User: The target is small ribosomal subunit protein bS16 from Acidimicrobiales.

Target sequence: MSVKLRLVRMGKKKRPTYRVIAADARSPRDGRFIEVLGTYNPVTKVVVEADGTGPSSPADIKIDSEKALKWLRQGAQPTERVRKLLEISGTWDQFKGGSN

Starting nanobody: QVQLVESGGGMVQPGGSLRLSCAASGFPMSFENMSWVRRAPGKGPEWVSYIDFLGLLILYADSVKGRFTISRDNAKNTLYLQMNSLKPEDTALYYCARTGGSSPSFDYWGQGTQVTVSS

Predicted starting complex, target first:
């Protein structure tokens, strides 16, 4: 069974959110998936403070590393967007550095 | 060292267009949320536009919505701002900045590029 790790858009209107899922590569568009591995919420607004430094409403990245590593070690292929999320969360480094 | 260099500013008449560029070095822009910020004479900084690092969310300040377009080219490590239908109120020094997941105190922005809209 060929598994992909990909994003699915959730939310209804002006507030998109995403789930990171493991799904059979042969059934990409049915909404059926094997497992949820995390969430990604893009930043919705950025505020710049007067001195030229700005807090932002931070993007919220939550990855269940144990689940993600399980699928990666079994050969699951992340999309480019999911791989970036795995890299930022540190899970990709755990995958690449943990076997030796 | 992290560096952001803005360019593409100039003088234009009202209704004109400019395309700003922001060249990044020292970090891969494809992993950063990015913004354009401007500072008009006598005013504090004003956020203009935002793009998340996955390209899944793009936001604009109301004052530029429909006229400005943010984009990026990750292969060139460059952020862009296409500015159309420029107004005198758009006159400002324009900066690009890293925004989002890291502390904002670590975001770099350069000297900026001046945009002047006048007849």
């Amino acid at each position: 069974m060929s598994v992909k790790l990909r994003l699915v858009r959730m939310g209804k209107k002006k507030r998109p959110t995403y789930r990171v899922i493991a799904a059979d590569a042969r059934s990409p568009r049915d909404g059926r998936f094997i497992e949820v591995l995390g969430t990604y919420n893009p930043v919705t607004k950025v505020v710049v403070e007067a001195d030229g430094t700005g807090p932002s409403s931070p993007a919220d990245i939550k990855i269940d590393s144990e689940k993600a590593l399980k699928w990666l070690r079994q050969g699951a292929q992340p999309t480019e967007r999911v791989r970036k999320l795995l890299e930022i969360s540190g899970t990709w480094d755990q995958f690449k550095g943990g076997s030796n | 060292q992290v560096q952001l260099v803005e360019s593409g500013g100039g003088m234009v008449q009202p209704g004109g267009s400019l395309r700003l560029s922001c060249a990044a070095s020292g970090f891969p822009m494809s992993f950063e949320n990015m913004s354009w910020v401007r500072r008009a004479p006598g005013k504090g900084p004003e956020w203009v536009s935002y793009i998340d690092f996955l390209g899944l969310l793009i936001l604009y300040a109301d004052s530029v919505k429909g006229r400005f377009t943010i984009s990026r080219d990750n292969a060139k490590n460059t952020l862009y701002l296409q500015m159309n239908s420029l107004k005198p109120e758009d006159t400002a020094l324009y900066y690009c900045a890293r925004t989002g997941g890291s502390s904002p105190s670590f975001d770099y922005w350069g000297q900026g590029t001046q945009v002047t809209v006048s007849s």

All structures and binding outcomes here are computed, with no experiment behind them.

Numbering each chain sequentially, binder Leu56 in CDR2 touches target Tyr18, Tyr40 and Arg81, while Pro104 in CDR3 grazes the target's Thr53–Ser56 loop. Is Leu56His with Pro104Ala favourable or unfavourable for binding?

Advisor: Predicted to be strongly unfavourable. No reliable binding pose emerges. Polar histidine may suit the tyrosines poorly, but either mutation could be responsible.

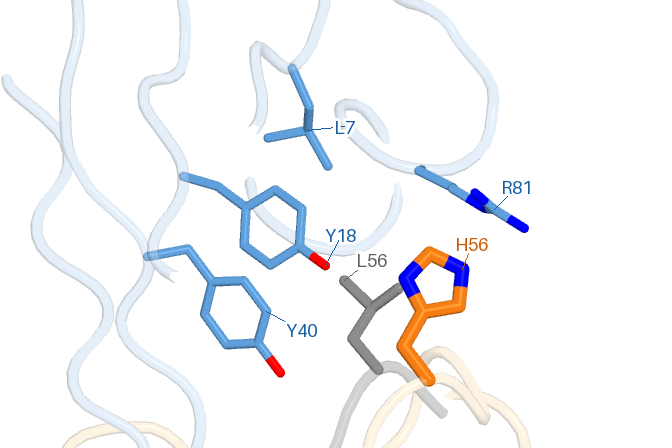
Leu56His near target Tyr18, Tyr40 and Arg81, with the old side chain gray, the new one orange and target residues blue. Throughout, dashed lines are the polar contacts of just the one model drawn; only those that persist from model to model count as bonds in the text.

User: Binder Phe31 in CDR1 meets target Lys84, Glu87 and Ile88; binder Gly101 has no stable contact. Does Phe31Tyr with Gly101Val strengthen, weaken or preserve binding?

Advisor: Strengthens, by this prediction, making this design the current lead. Tyr31 hydrogen-bonds to target Glu87, and Val101 reaches target Ile61 and Ile88. Both the added hydroxyl and the hydrophobic packing may help.

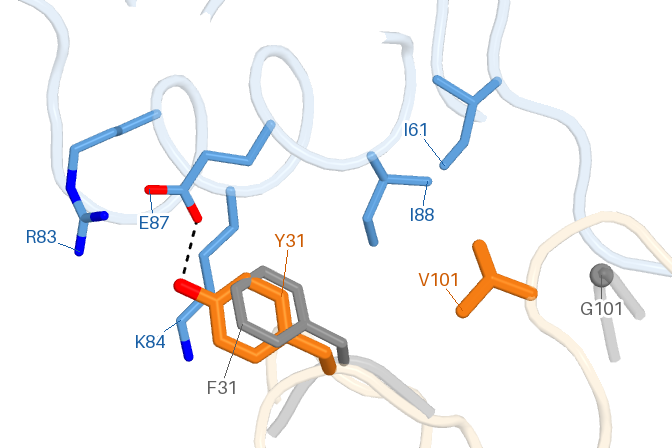
Phe31Tyr and Gly101Val beside target Ile61, Lys84, Glu87 and Ile88.

User: Binder Phe53 rests against target Tyr40, Ile61 and Ile88. With Phe53Gln, would binding get stronger?

Advisor: No, it is predicted to weaken. Glutamine keeps target Tyr40 and Ile88 but loses Ile61. An amide probably matches this hydrophobic patch less well than a ring.

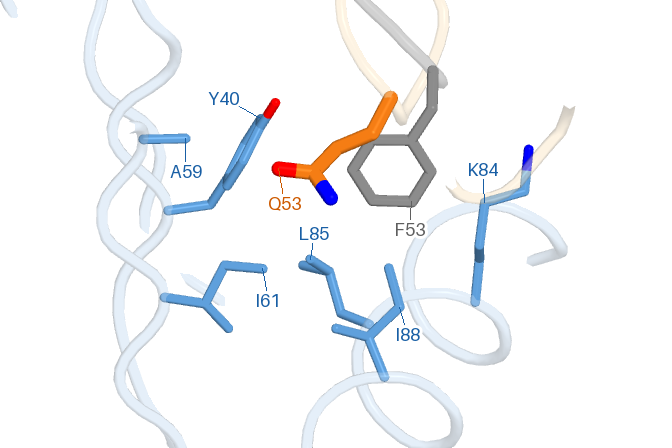
Phe53Gln amid target Tyr40, Ile61 and Ile88.

User: Take that same phenylalanine, plus binder Thr99, which touches target Pro55. Is Phe53Met with Thr99Ile affinity-enhancing, affinity-reducing or neutral?

Advisor: Affinity-reducing, as modelled. Met53 misses target Ile88, Ile99 only brushes target Pro58, and the binder shifts position. Hydrophobicity alone seems insufficient, though the two effects cannot be separated.

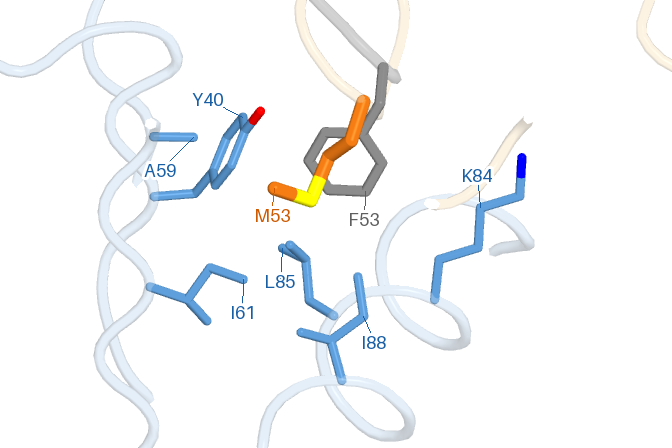
Phe53Met amid target Tyr40, Ile61 and Ile88.

User: Binder Leu54 nestles among target Tyr40, Arg81, Lys84 and Leu85, its backbone hydrogen-bonding to Arg81. How would Leu54Thr change engagement?

Advisor: It greatly weakens predicted engagement. Threonine keeps the backbone bond but touches only target Arg81. It is probably too short and polar to fill leucine's pocket.

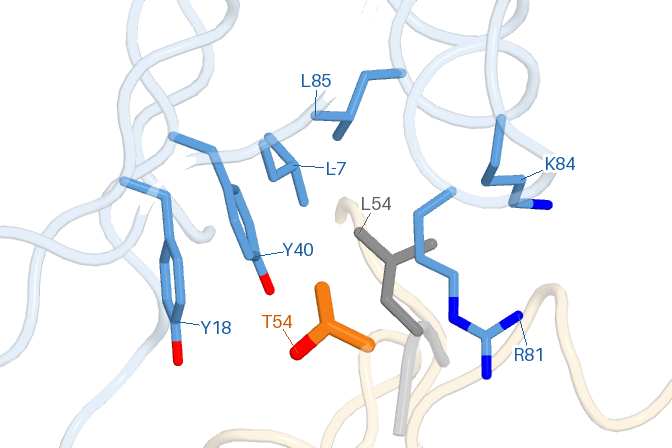
Leu54Thr with target Tyr40, Arg81, Lys84 and Leu85.

User: Binder Leu57 touches target Pro42 and Thr44. Phe106 in CDR3 meets target Val48 and Gly54 and shares a backbone hydrogen bond with target Gly52. Is Leu57Val with Phe106Tyr favourable or unfavourable?

Advisor: Unfavourable, the prediction says. Val57 sits against target Pro42 and Val43, while Tyr106 merely skims the target loop and loses the backbone bond. Either the shorter side chain or the looser loop contact might be the cost.

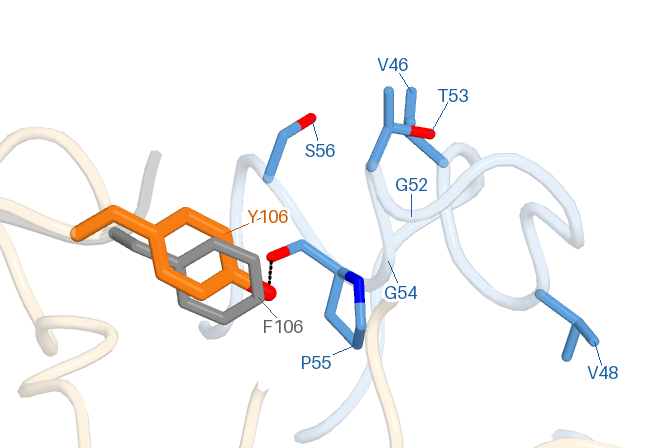
Phe106Tyr near target Val48 and Gly52–Ser56.

User: Binder Tyr31 touches target Lys84 and bonds to Glu87, and binder Leu54 fills its pocket. How would you categorise Tyr31Lys with Leu54Val?

Advisor: Sharply affinity-reducing, as computed. Lys31 forms a salt bridge with target Glu87, but Val54 loses target Lys84 and the backbone bond to Arg81. The charge pair apparently cannot replace the packing lost at both positions.

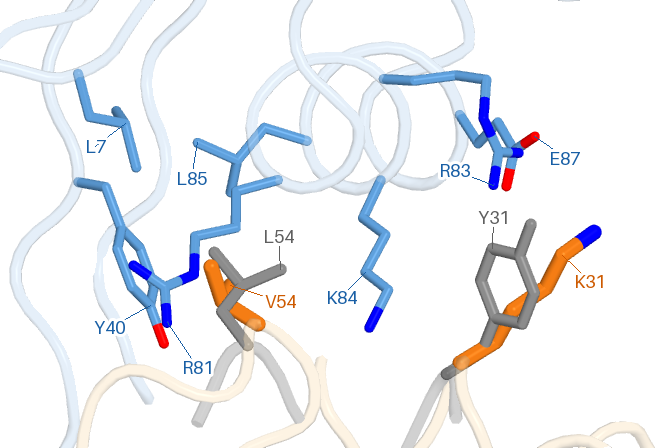
Leu54Val and Tyr31Lys beside target Tyr40, Arg81, Lys84 and Glu87.

User: In CDR2, Tyr50 contacts target Val43 and Val46, and Gly55 grazes target Arg81. What is your estimate for Tyr50Ile with Gly55Ser?

Advisor: Predicted binding strengthens, and both mutations join the current lead. Ile50 meets the same valines, and Ser55 still only grazes target Arg81. An aliphatic side chain may suit the valines, but the contacts do not explain the gain, especially as CDR3 loses backbone bonds to the target.

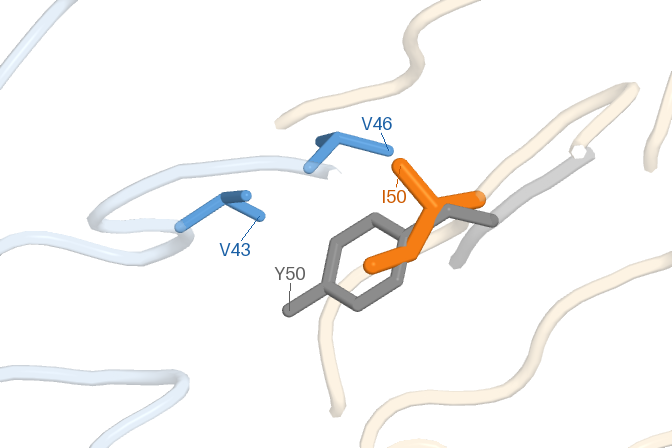
Tyr50Ile beside target Val43 and Val46.

User: Binder Leu54 still occupies its pocket, and Ser105 in CDR3 lightly touches target Gly54 and Pro55. Would Leu54Thr with Ser105Arg make binding stronger?

Advisor: No, it is expected to become much weaker. Arg105 gains a salt bridge to target Asp51 and a hydrogen bond to target Thr53, but Thr54 again retains only target Arg81. The underfilled pocket probably dominates, given the result for Leu54Thr alone.

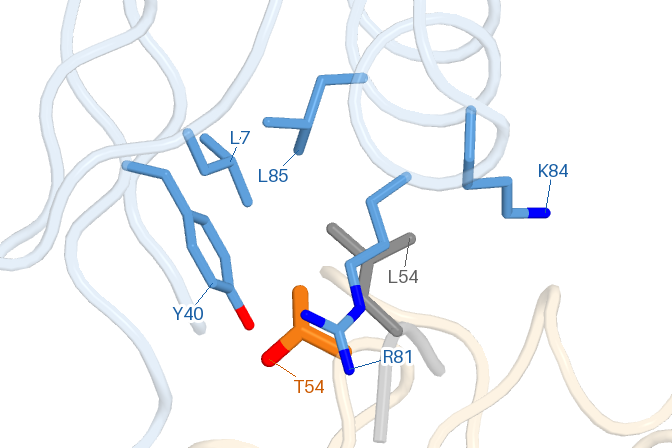
Leu54Thr among target Tyr40, Arg81, Lys84 and Leu85.

User: Binder Phe106 now lies against target Val48 and Gly54. How would Phe106Lys change engagement?

Advisor: It strengthens modelled engagement, and this design becomes the current lead. Lys106 only brushes target Thr53. Elsewhere, binder Asn33 hydrogen-bonds to the backbone of target Ser57, binder Ile50 reaches that serine, and framework Val37 meets target Pro55. Removing the ring may let the target loop settle against the binder.

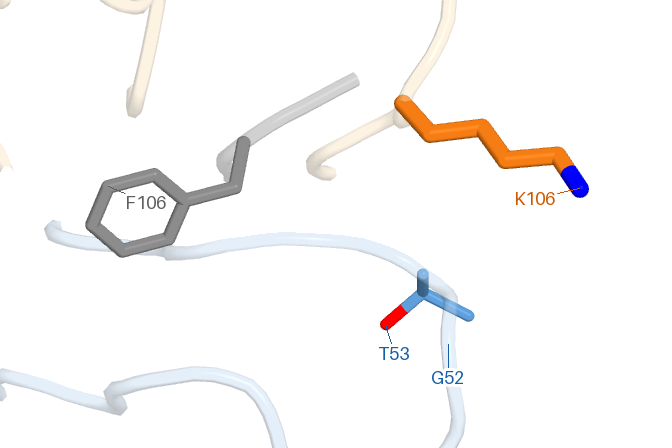
Phe106Lys near target Gly52 and Thr53, with the old binder overlaid on the new pose.

User: Binder Thr99 now lines target Pro55, Ser56 and Ser57, hydrogen-bonding to Ser57 through both backbone and side chain. Binder Pro104 touches target Ser56. Is Thr99Ile with Pro104Gly favourable or unfavourable?

Advisor: Predicted to be unfavourable. Ile99 still touches target Pro55 and Ser57 but loses the hydrogen bonds, and Gly104 makes no lasting contact. The missing hydroxyl, a more flexible CDR3, or both could account for it.

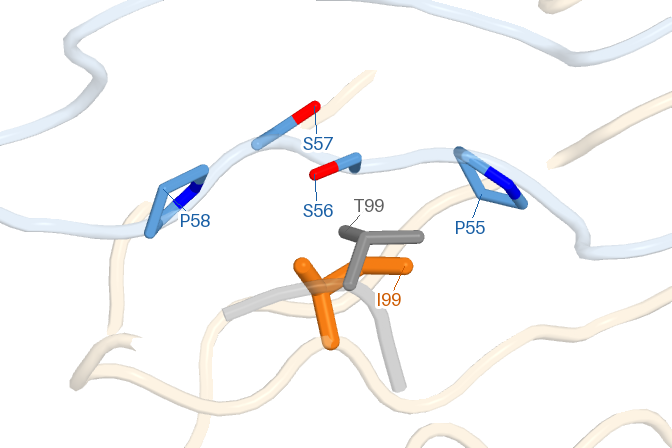
Thr99Ile alongside target Pro55–Pro58.

User: Asp52 in CDR2 hydrogen-bonds to target Tyr40 and touches target Pro42. Does Asp52Ile enhance affinity, reduce it or neither?

Advisor: It reduces predicted affinity severely, leaving no dependable pose. Isoleucine's side chain cannot accept a hydrogen bond from tyrosine, which suggests that the aspartate anchors CDR2.

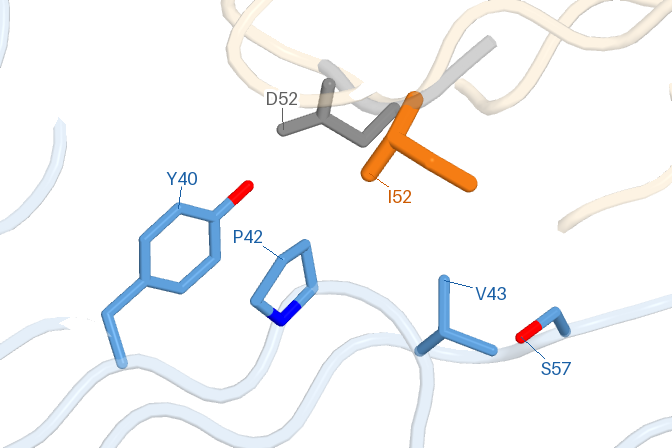
Asp52Ile near target Tyr40 and Pro42.

User: Binder Phe53 covers target Tyr40, Ile61, Leu85 and Ile88; binder Leu56 meets target Tyr18, Tyr40 and Arg81. Does Phe53Val with Leu56Arg strengthen, weaken or preserve binding?

Advisor: Weakens it greatly, by this prediction. Val53 keeps only target Ile88, while Arg56 loses the tyrosines and sits against target Arg81. Lost packing and repulsion between positive charges probably both contribute.

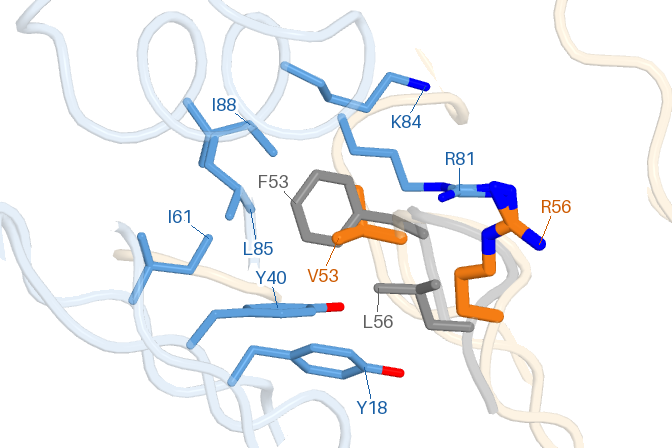
Phe53Val and Leu56Arg with target Tyr18, Tyr40, Arg81 and Ile88.

User: Binder Leu57 contacts target Pro16, Pro42 and Val43, and Ser102 in CDR3 skims target Pro58. With Leu57Val and Ser102Phe, would binding get stronger?

Advisor: No, modelled binding weakens. Phe102 reaches target Ile61 and Ile88, but Val57 loses target Val43. Leucine's reach may matter more than the added ring, though neither mutation is tested alone.

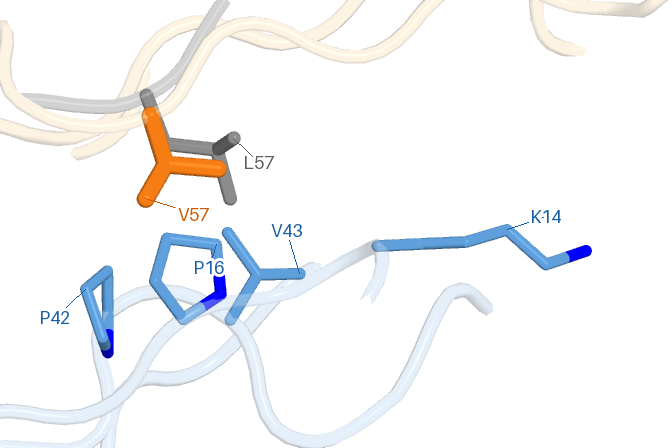
Leu57Val beside target Pro16, Pro42 and Val43.

User: Binder Leu57 has those same partners, and binder Thr99 bonds to target Ser57. How would Leu57Val with Thr99Ile change engagement?

Advisor: Computed engagement falls steeply. Val57 keeps leucine's partners this time, while Ile99 loses target Ser56 and the bonds to Ser57. Those bonds plausibly matter, but the contacts do not explain the size of the drop.

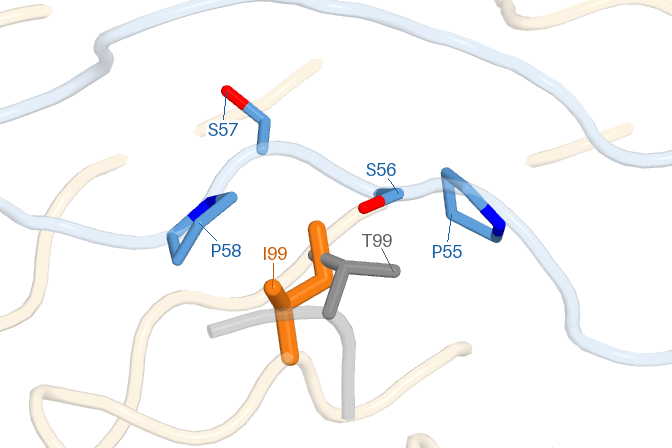
Thr99Ile next to target Pro55, Ser56 and Ser57.

User: Binder Phe53 and Leu54 share target Tyr40 and Leu85 among their partners. Is Phe53Tyr with Leu54Glu favourable or unfavourable?

Advisor: Highly unfavourable in the prediction, with no trustworthy pose. Burying a charge in leucine's pocket is a likely cause, although the tyrosine hydroxyl may also interfere.

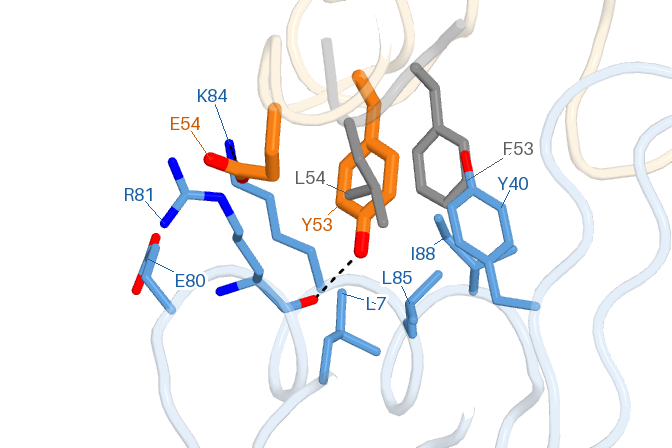
Phe53Tyr and Leu54Glu near target Tyr40, Arg81, Leu85 and Ile88.

User: Which design is best overall?

Advisor: The current lead, carrying Phe31Tyr, Tyr50Ile, Gly55Ser, Gly101Val and Phe106Lys. It has a confidently modelled interface and is predicted to bind far better than the start.

Final sequence: QVQLVESGGGMVQPGGSLRLSCAASGFPMSYENMSWVRRAPGKGPEWVSIIDFLSLLILYADSVKGRFTISRDNAKNTLYLQMNSLKPEDTALYYCARTGVSSPSKDYWGQGTQVTVSS

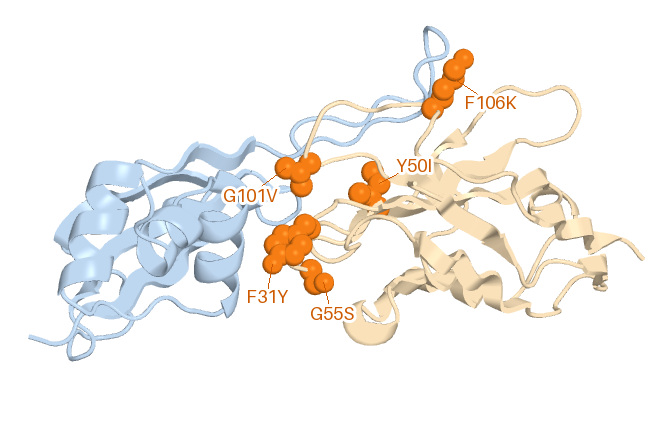
The whole final complex, with the target pale blue, the binder pale orange and mutated side chains as orange spheres.

User: What does this target want from a binder?

Advisor: The predictions favour a hydrophobic CDR2 with a polar anchor. Binder Asp52 bonds to target Tyr40, binder Phe53 spreads its ring over target Ile61 and Ile88, and binder Leu54 fills the pocket between target Tyr40 and the Arg81–Leu85 helix. Single mutations support each of these. Leucines at binder 56 and 57, and Thr99 with its bonds to target Ser57, also look worth keeping, though that evidence comes from paired mutations.

Around this core, binder position 106 does better with lysine than phenylalanine, apparently indirectly. Binder Tyr31 with Val101, and Ile50 with Ser55, are favoured as pairs.

The predictions argue against replacing the binder's Asp52 with a hydrophobic residue, putting smaller or polar side chains at 53 and 54, and probably placing positive charge beside target Arg81. New salt bridges at the edge do not rescue the designs that give up Leu54.